The target was the pyridoxamine 5'-phosphate oxidase N-terminal domain-containing protein from Candidatus Gottesmanbacteria.

Target sequence: MNTKNKNIIKDILQATPLLSMASITKDGKSWICTAFYAYDDKLKLYFLTPPTTQHSKNLEKNASVAISVFDTHQNPDDKKRGLQIFGACHKAAGNEIEKGLRIYGKRFVDFGKKILSPEDIEKSKMHSRFYVVVPQKIKIFDELVFGEEIWVTVVI

Starting minibinder: GFFTSFPILSDDPDEARELFAYIAGRGLIYLEDKLEKAGEKDLAKKADKLVKDYFKDIFGDKDLSVEEIKEKQKELAKELDDILEELEKRRQ

Predicted structure:
């Protein structure tokens, strides 16, 4: 992936901190969820969600995901930008948890300043776990850079 | 102490490692924020290295028992509490 495309992807990720993620149910049907996320230099996405949710259960059976990242305050006449990301998502393990906490805490400063208490851990605050999206393909839409109605596809 | 008030409550080794990661990782974020705001860069570096070393130990040894994981987390928590105590002494 060339540096220009990587920088455009990072600009869009930095500007828009919510993702929409499609997953596949055990019956082969589509499912969707939304999450705040952080990203690393390899364009992996890290987000928090409880393992008990339907989308987390979907991922246990089928790791394949599609993700949309775009500014929802765009108008039809605006110069549009957004990402469609295709890849796999798994529950974070080992050092992925430490990395997720570090980059997520830097991006969302209130998360990093939250006081931990025994009650926070016991009652609910530790029910969420990091999940990691490993991108395989990214479609970039950036009309300021690529022109009207052009998608640029990057394979990771 | 503050960090020693967060015990691992699991009898499964894989879950215990996971809980260790979240307890220790969030603990480090909290502690680094306090240390950096106080201008205590050396203590922040010490806390970071300490937590990283325990991560390597706990995740690098697949044969640890739940009891061993719990003991290692308790040891780390005491060391982080010591860093908090040192910060409070310096702020007096």
């Amino acid at each position: 992936m060339n540096t220009k495309n990587k920088n455009i992807i990072k600009d869009i990720l930095q500007a828009t901190p919510l993702l929409s993620m499609a997953s596949i149910t055990k019956d082969g049907k589509s499912w969707i969820c939304t999450a705040f996320y952080a990203y690393d230099d390899k364009l992996k996405l890290y987000f928090l969600t409880p393992p008990t949710t339907q989308h987390s259960k979907n991922l246990e059976k089928n790791a394949s995901v599609a993700i949309s990242v775009f500014d929802t305050h765009q108008n039809p006449d605006d110069k549009k930008r957004g990402l469609q990301i295709f890849g796999a998502c798994h529950k974070a393990a080992g050092n992925e948890i430490e990395k997720g906490l570090r980059i997520y805490g830097k991006r969302f400063v209130d998360f990093g300043k939250k006081i931990l208490s025994p009650e926070d851990i016991e009652k609910s605050k530790m029910h969420s776990r990091f999940y990691v999206v490993v991108p395989q393909k990214i479609k970039i839409f950036d009309e300021l850079v690529f022109g009207e109605e052009i998608w640029v596809t990057v394979v990771i | 102490g503050f960090f020693t008030s967060f015990p691992i409550l699991s009898d499964d080794p894989d879950e215990a490692r996971e809980l260790f990661a979240y307890i220790a990782g969030r603990g480090l974020i909290y502690l680094e924020d306090k240390l950096e705001k106080a201008g205590e860069k050396d203590l922040a570096k010490k806390a970071d290295k300490l937590v990283k070393d325990y991560f390597k130990d706990i995740f690098g040894d697949k044969d640890l028992s739940v009891e061993e994981i719990k003991e290692k987390q308790k040891e780390l928590a005491k060391e982080l509490d010591d860093i908090l105590e040192e910060l409070e002494k310096r702020r007096q």

All structures and binding outcomes described here were computed, and none was checked by experiment.

With leucine in place of Gly25, in the binder's first helix, predicted affinity for the target rose. Glycine had only grazed the target's Leu101, whereas leucine lay against Ile97, Glu98 and Leu101, probably filling space over a largely nonpolar stretch of target helix. The binder also shifted. Its Ile29 and Glu32 reached the target's Arg102, the latter by a salt bridge, and its Tyr30 met Leu116, while contacts with the target's Phe111, Ser117 and Pro118 lapsed. This design became the current lead.

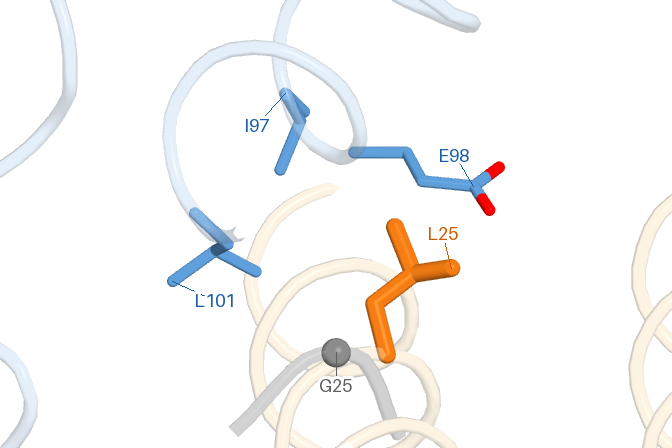
Leucine in place of Gly25 beside Ile97, Glu98 and Leu101, with the old side chain gray, the new one orange and the target's residues blue. The close-ups each come from a single predicted structure, whose polar contacts are dashed; the description keeps to bonds found in a majority of the models.

In the design with histidine in place of Tyr30 and phenylalanine in place of Glu32, predicted recognition of the target was far poorer. Both positions lay in the first helix, where Tyr30 had covered the target's Leu116 and Glu32 had paired with its Arg102. Histidine is smaller and more polar than tyrosine, and phenylalanine cannot form a salt bridge. Either swap might have mattered, but no reliable bound arrangement emerged to tell them apart.

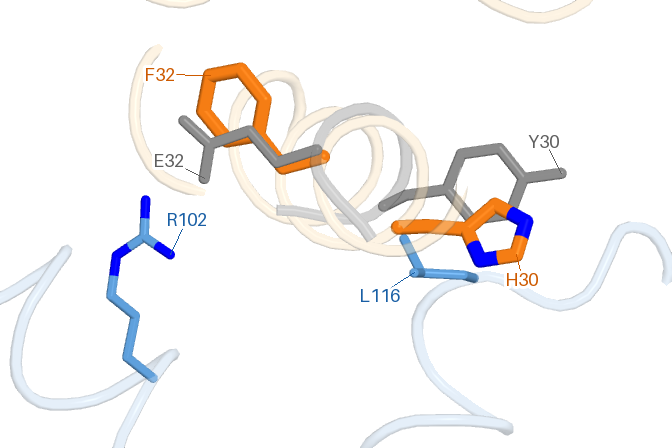
Histidine at 30 and phenylalanine at 32, laid onto the earlier pose near the target's Arg102 and Leu116.

Alanine in place of Leu25, together with phenylalanine in place of Arg26, probably made a much worse binder. Alanine still touched the target's Glu98 but fell short of Ile97 and Leu101. Arg26 had rested on the target's Leu101 and Ile115 and hydrogen-bonded to the Ile115 backbone. In a shifted pose, phenylalanine gave up that bond while extending to Leu116 and Ile121. Its wider nonpolar contact apparently did not make up for what the pair of swaps had removed.

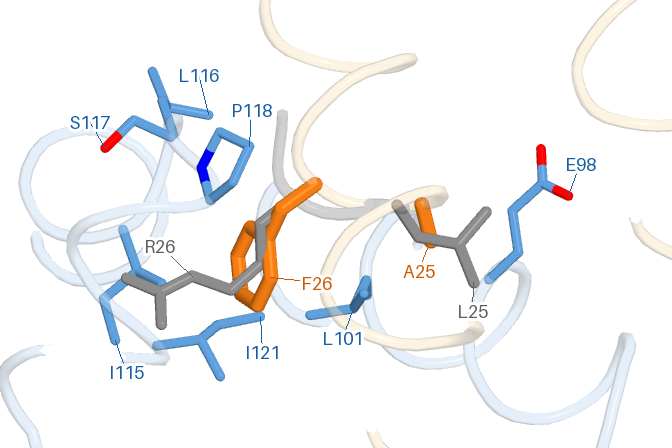
Alanine at 25 and phenylalanine at 26, with target residues including Glu98, Leu101, Ile115, Leu116 and Ile121.

Following the introduction of isoleucine in place of Tyr22 and phenylalanine in place of Arg26, the target was expected to be bound far less well than by the current lead. From the first helix, Tyr22 had nestled among the target's Ile97, Met126, Arg129 and Phe130 and hydrogen-bonded to the Phe130 backbone. Isoleucine has neither the reach of the ring nor its hydroxyl, and the other swap again removed arginine's hydrogen-bonding group. The modelled complex was too uncertain for new contacts to be assigned.

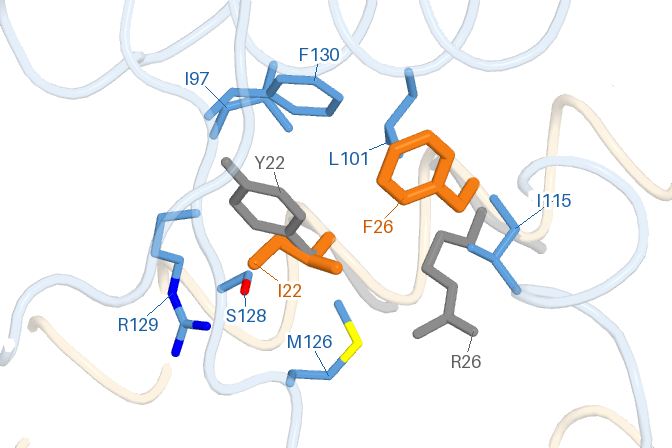
Isoleucine at 22 and phenylalanine at 26, laid onto the earlier pose near the target's Ile97, Leu101, Ile115, Met126 and Phe130.

The computed effect of methionine in place of Phe6 and proline in place of Arg26 was strongly detrimental. Methionine, in a binder loop, kept phenylalanine's contact with the target's Ile121. Proline still met Ile115 but lost Leu101 and the backbone hydrogen bond, and the binder moved. Because proline tends to distort a helix, it was the likelier culprit, although it was not tested alone.

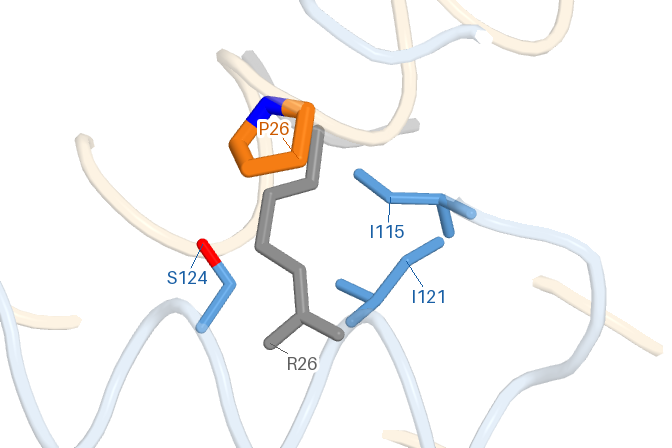
Proline in place of Arg26 near the target's Ile115, Ile121 and Ser124, with the old binder laid onto the new pose.

Judged against the current lead, phenylalanine in place of Tyr22 with methionine in place of Arg26 conferred greatly diminished predicted binding, and no dependable pose was found. Both swaps kept nonpolar bulk but removed polar groups, at positions that had hydrogen-bonded to the target's backbone at Phe130 and Ile115. Phenylalanine differs from tyrosine only by a hydroxyl, so that group may have been important, though the second swap clouded the comparison.

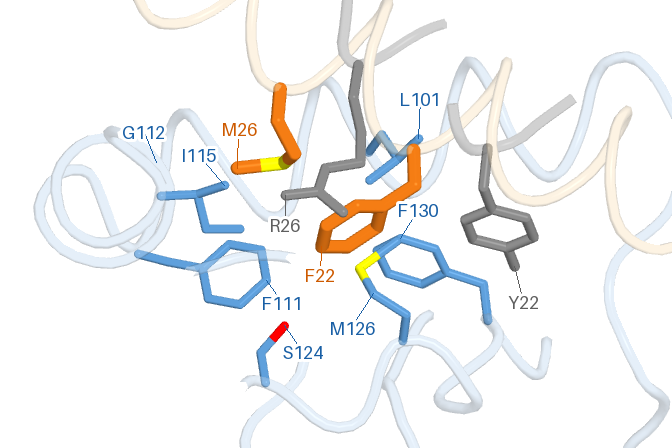
Phenylalanine at 22 and methionine at 26, with target residues including Leu101, Ile115, Met126 and Phe130.

When tryptophan was put in place of Tyr22 and phenylalanine in place of Lys52, predicted affinity fell steeply. Lys52, in the binder's second helix, had formed a salt bridge with the target's Glu98, which phenylalanine could not replace. Tryptophan is bulkier than tyrosine and holds its hydrogen-bond donor elsewhere, so it may have fitted poorly beside the target's Met126 and Phe130. The binder could not be placed with any certainty.

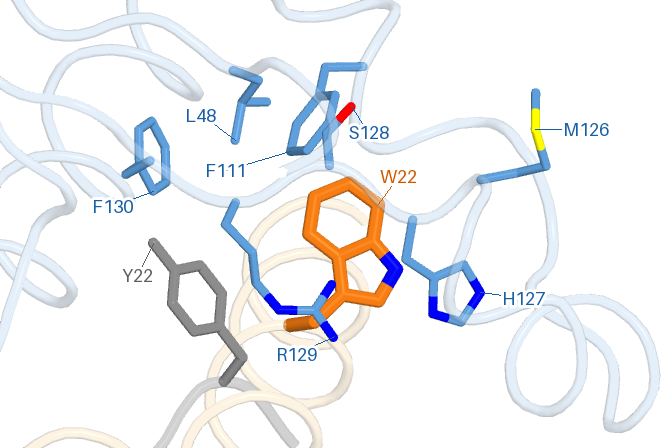
Tryptophan in place of Tyr22, with target residues including Phe111, Met126, Arg129 and Phe130.

In the design with glutamate in place of Leu25 and valine in place of Ile58, modelled recognition was much poorer, with no trustworthy pose. Ile58, in the second helix, had made no lasting contact with the target. Suspicion therefore fell on glutamate, which would have brought a negative charge against the target's nonpolar Ile97 and Leu101 and close to its acidic Glu98.

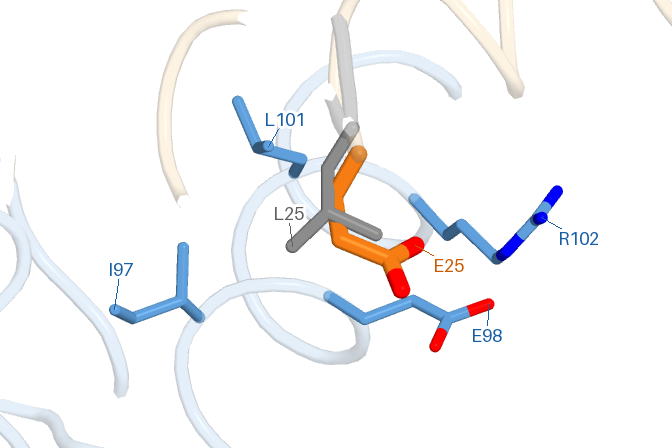
Glutamate in place of Leu25, laid onto the earlier pose beside the target's Ile97, Glu98, Leu101 and Arg102.

Arginine in place of Leu25, with no other swap, probably gave a far worse binder. A positive charge might have seemed a good partner for the target's Glu98, yet no convincing complex formed in the prediction. Here the loss belonged to position 25 alone. It suggested that covering the target's Ile97 and Leu101 with a compact nonpolar group mattered more than matching the neighboring charge.

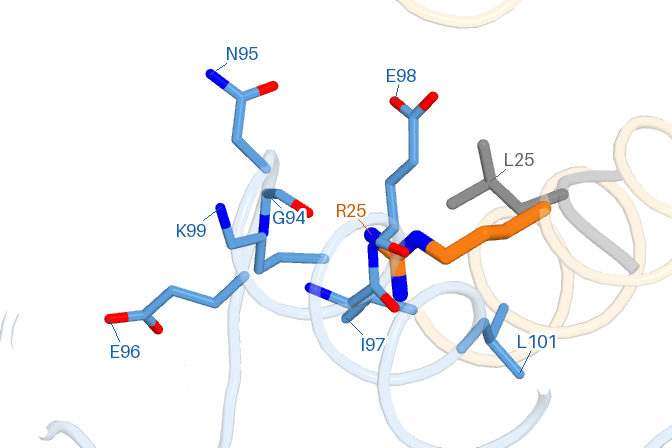
Arginine in place of Leu25, laid onto the earlier pose near target residues including Ile97, Glu98 and Leu101.

With tyrosine in place of Leu25 and glutamate in place of Leu28, the target was predicted to be held much less well than by the current lead. The pose shifted, and tyrosine touched the target's Glu98 and Leu101 but missed Ile97. Leu28, a turn farther along the helix, had only brushed the target's Arg102. Glutamate formed a salt bridge there but also came close to the like-charged Glu98. Repulsion, an ill-fitting ring or both could have outweighed the new ion pair.

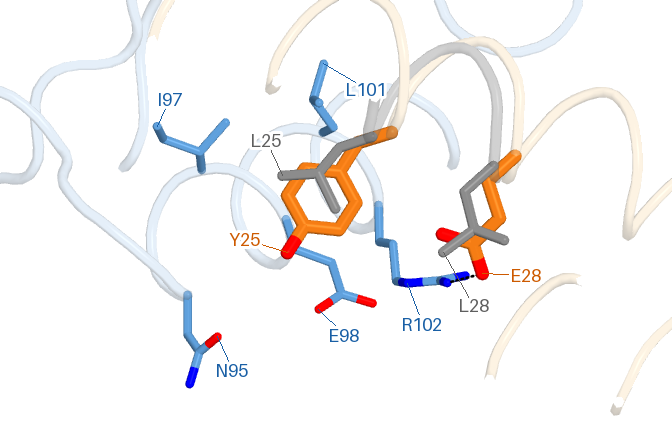
Tyrosine at 25 and glutamate at 28, with target residues including Ile97, Glu98, Leu101 and Arg102.

The predicted effect of threonine in place of Ala21 and tyrosine in place of Ile23 was favorable. Both lay in the first helix. Threonine turned alanine's glancing contact with the target's Ile97 into a firm one. Ile23 had had no consistent partner, whereas tyrosine lay against the target's Met126 and hydrogen-bonded to the backbone of Ser124 and Met126. Elsewhere, the binder's Glu15 gained a salt bridge with Arg129, and its Arg26 reached Ile121. Tyrosine's mix of ring and hydroxyl seemed well suited to this edge of the site, but the credit could not be divided. Both swaps were carried forward in the current lead.

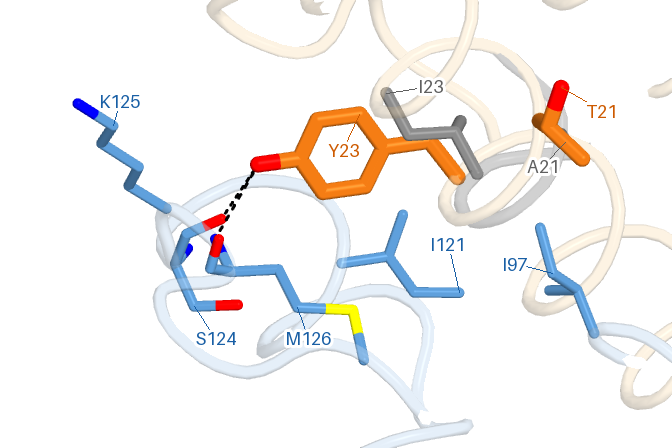
Threonine at 21 and tyrosine at 23, with the target's Ile97, Ile121, Ser124, Lys125 and Met126.

Relative to that lead, phenylalanine in place of both Leu9 and Tyr22 conferred sharply diminished binding in the prediction, leaving the pose unresolved. Leu9, in a loop, had leaned on the target's Lys125 and made a backbone hydrogen bond with it, an arrangement that a larger ring could have disturbed. Removal of the Tyr22 hydroxyl had again accompanied a large loss, strengthening the case for the bond to the target's Phe130 without isolating it.

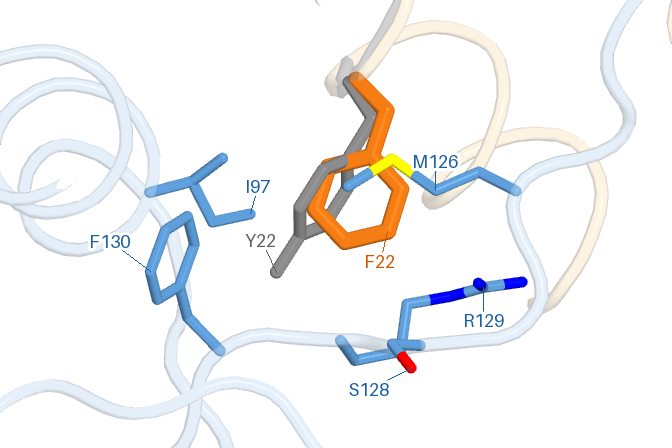
Phenylalanine in place of Tyr22, laid onto the earlier pose among target residues including Ile97, Met126, Arg129 and Phe130.

When isoleucine was put in place of Arg26 and valine in place of Gly27, computed affinity dropped a long way. Isoleucine kept the target's Leu101 and Ile115 but lost Leu116, Ile121 and the backbone hydrogen bond. Gly27 had skimmed the target's Ile121, and valine found no stable contact. The binder's Leu19 gained a contact with Met126, but its Glu15 lost the salt bridge to Arg129. Adjacent beta-branched residues may have sat awkwardly in the helix.

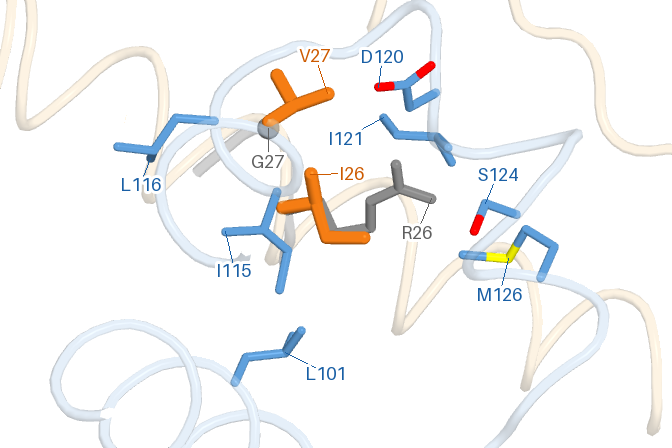
Isoleucine at 26 and valine at 27, with target residues including Leu101, Ile115, Leu116 and Ile121.

In the design with isoleucine in place of Arg26 and glutamate in place of Phe59, predicted recognition was better. Isoleucine again lay on the target's Leu101 and Ile115 and gave up arginine's other contacts. Position 59, in the second helix, had no persistent target contact before or after, so the contacts did not explain the gain. The result did show that arginine's hydrogen bond was dispensable in this setting. It also pointed to Val27 as the liability in the previous design, unless Glu59 was compensating here. This design became the current lead, with both swaps retained.

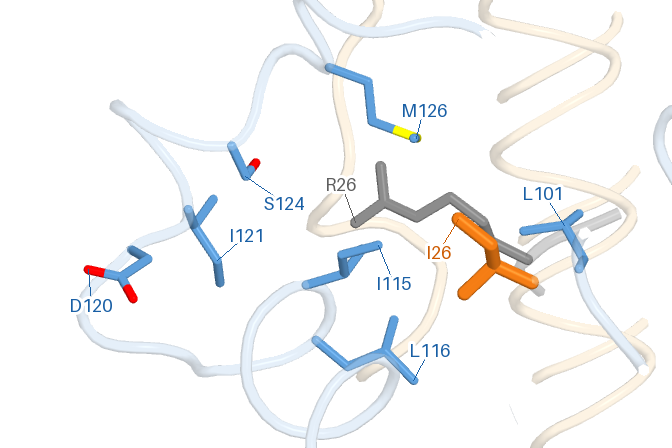
Isoleucine in place of Arg26, with target residues including Leu101, Ile115, Leu116 and Ile121.

Lysine in place of Pro7, combined with isoleucine in place of Leu19, probably made a worse binder. Pro7, in a loop, had lightly touched the target's Ile121, and lysine made no regular contact. Leu19, in the first helix, had rested on the target's Lys125, whereas isoleucine only brushed Arg129. The hydrogen bonds from the binder's Leu9 to Lys125 and from its Tyr23 to Met126 also disappeared, as did the salt bridge from its Glu15 to Arg129. A more flexible loop or altered side-chain branching may have loosened this whole region.

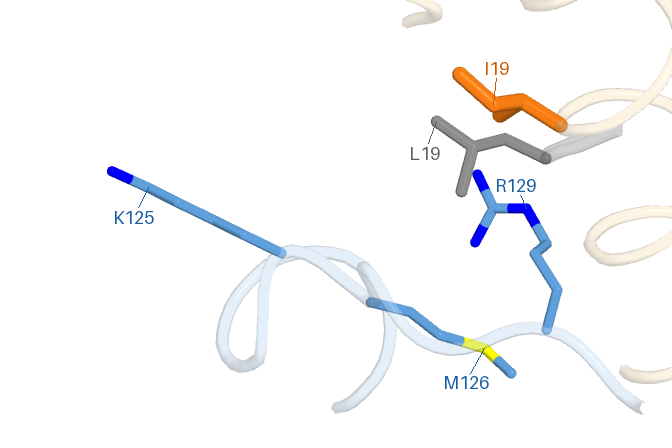
Isoleucine in place of Leu19, with the target's Lys125, Met126 and Arg129.

The best design overall therefore carried Thr21, Tyr23, Leu25, Ile26 and Glu59. It was predicted to bind far better than the starting minibinder, through a confidently modelled interface.

Final sequence: GFFTSFPILSDDPDEARELFTYYALIGLIYLEDKLEKAGEKDLAKKADKLVKDYFKDIEGDKDLSVEEIKEKQKELAKELDDILEELEKRRQ

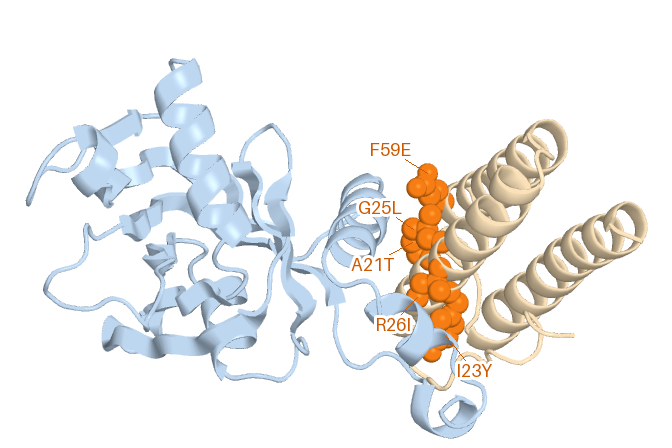
The final complex, with the target pale blue, the binder pale orange and the side chains that differ from the start shown as orange spheres.

For this target, the predictions favored a binder helix with nonpolar side chains over the target's Ile97, Leu101, Ile115 and Leu116. Leucine at binder position 25 had the clearest support, flanked by Thr21, Ile26, Ile29 and Tyr30. They also favored tyrosines at 22 and 23, which combined ring contacts with hydrogen bonds to the target's backbone at Phe130, Ser124 and Met126, and leucines at 9 and 19 against the target's Lys125. Complementary charges lined the rim: the binder's Glu15 and Glu18 faced the target's basic cluster of Lys91, Lys125 and Arg129, its Glu32 met Arg102, and its Lys52 met Glu98.

The predictions disfavored a charged, very small or aromatic residue at binder position 25, any of the replacements tried for Tyr22, proline at 26, valine at 27 and an added acid near the target's Glu98. Apart from glycine and arginine at 25, these warnings rested on paired swaps and remained inferences.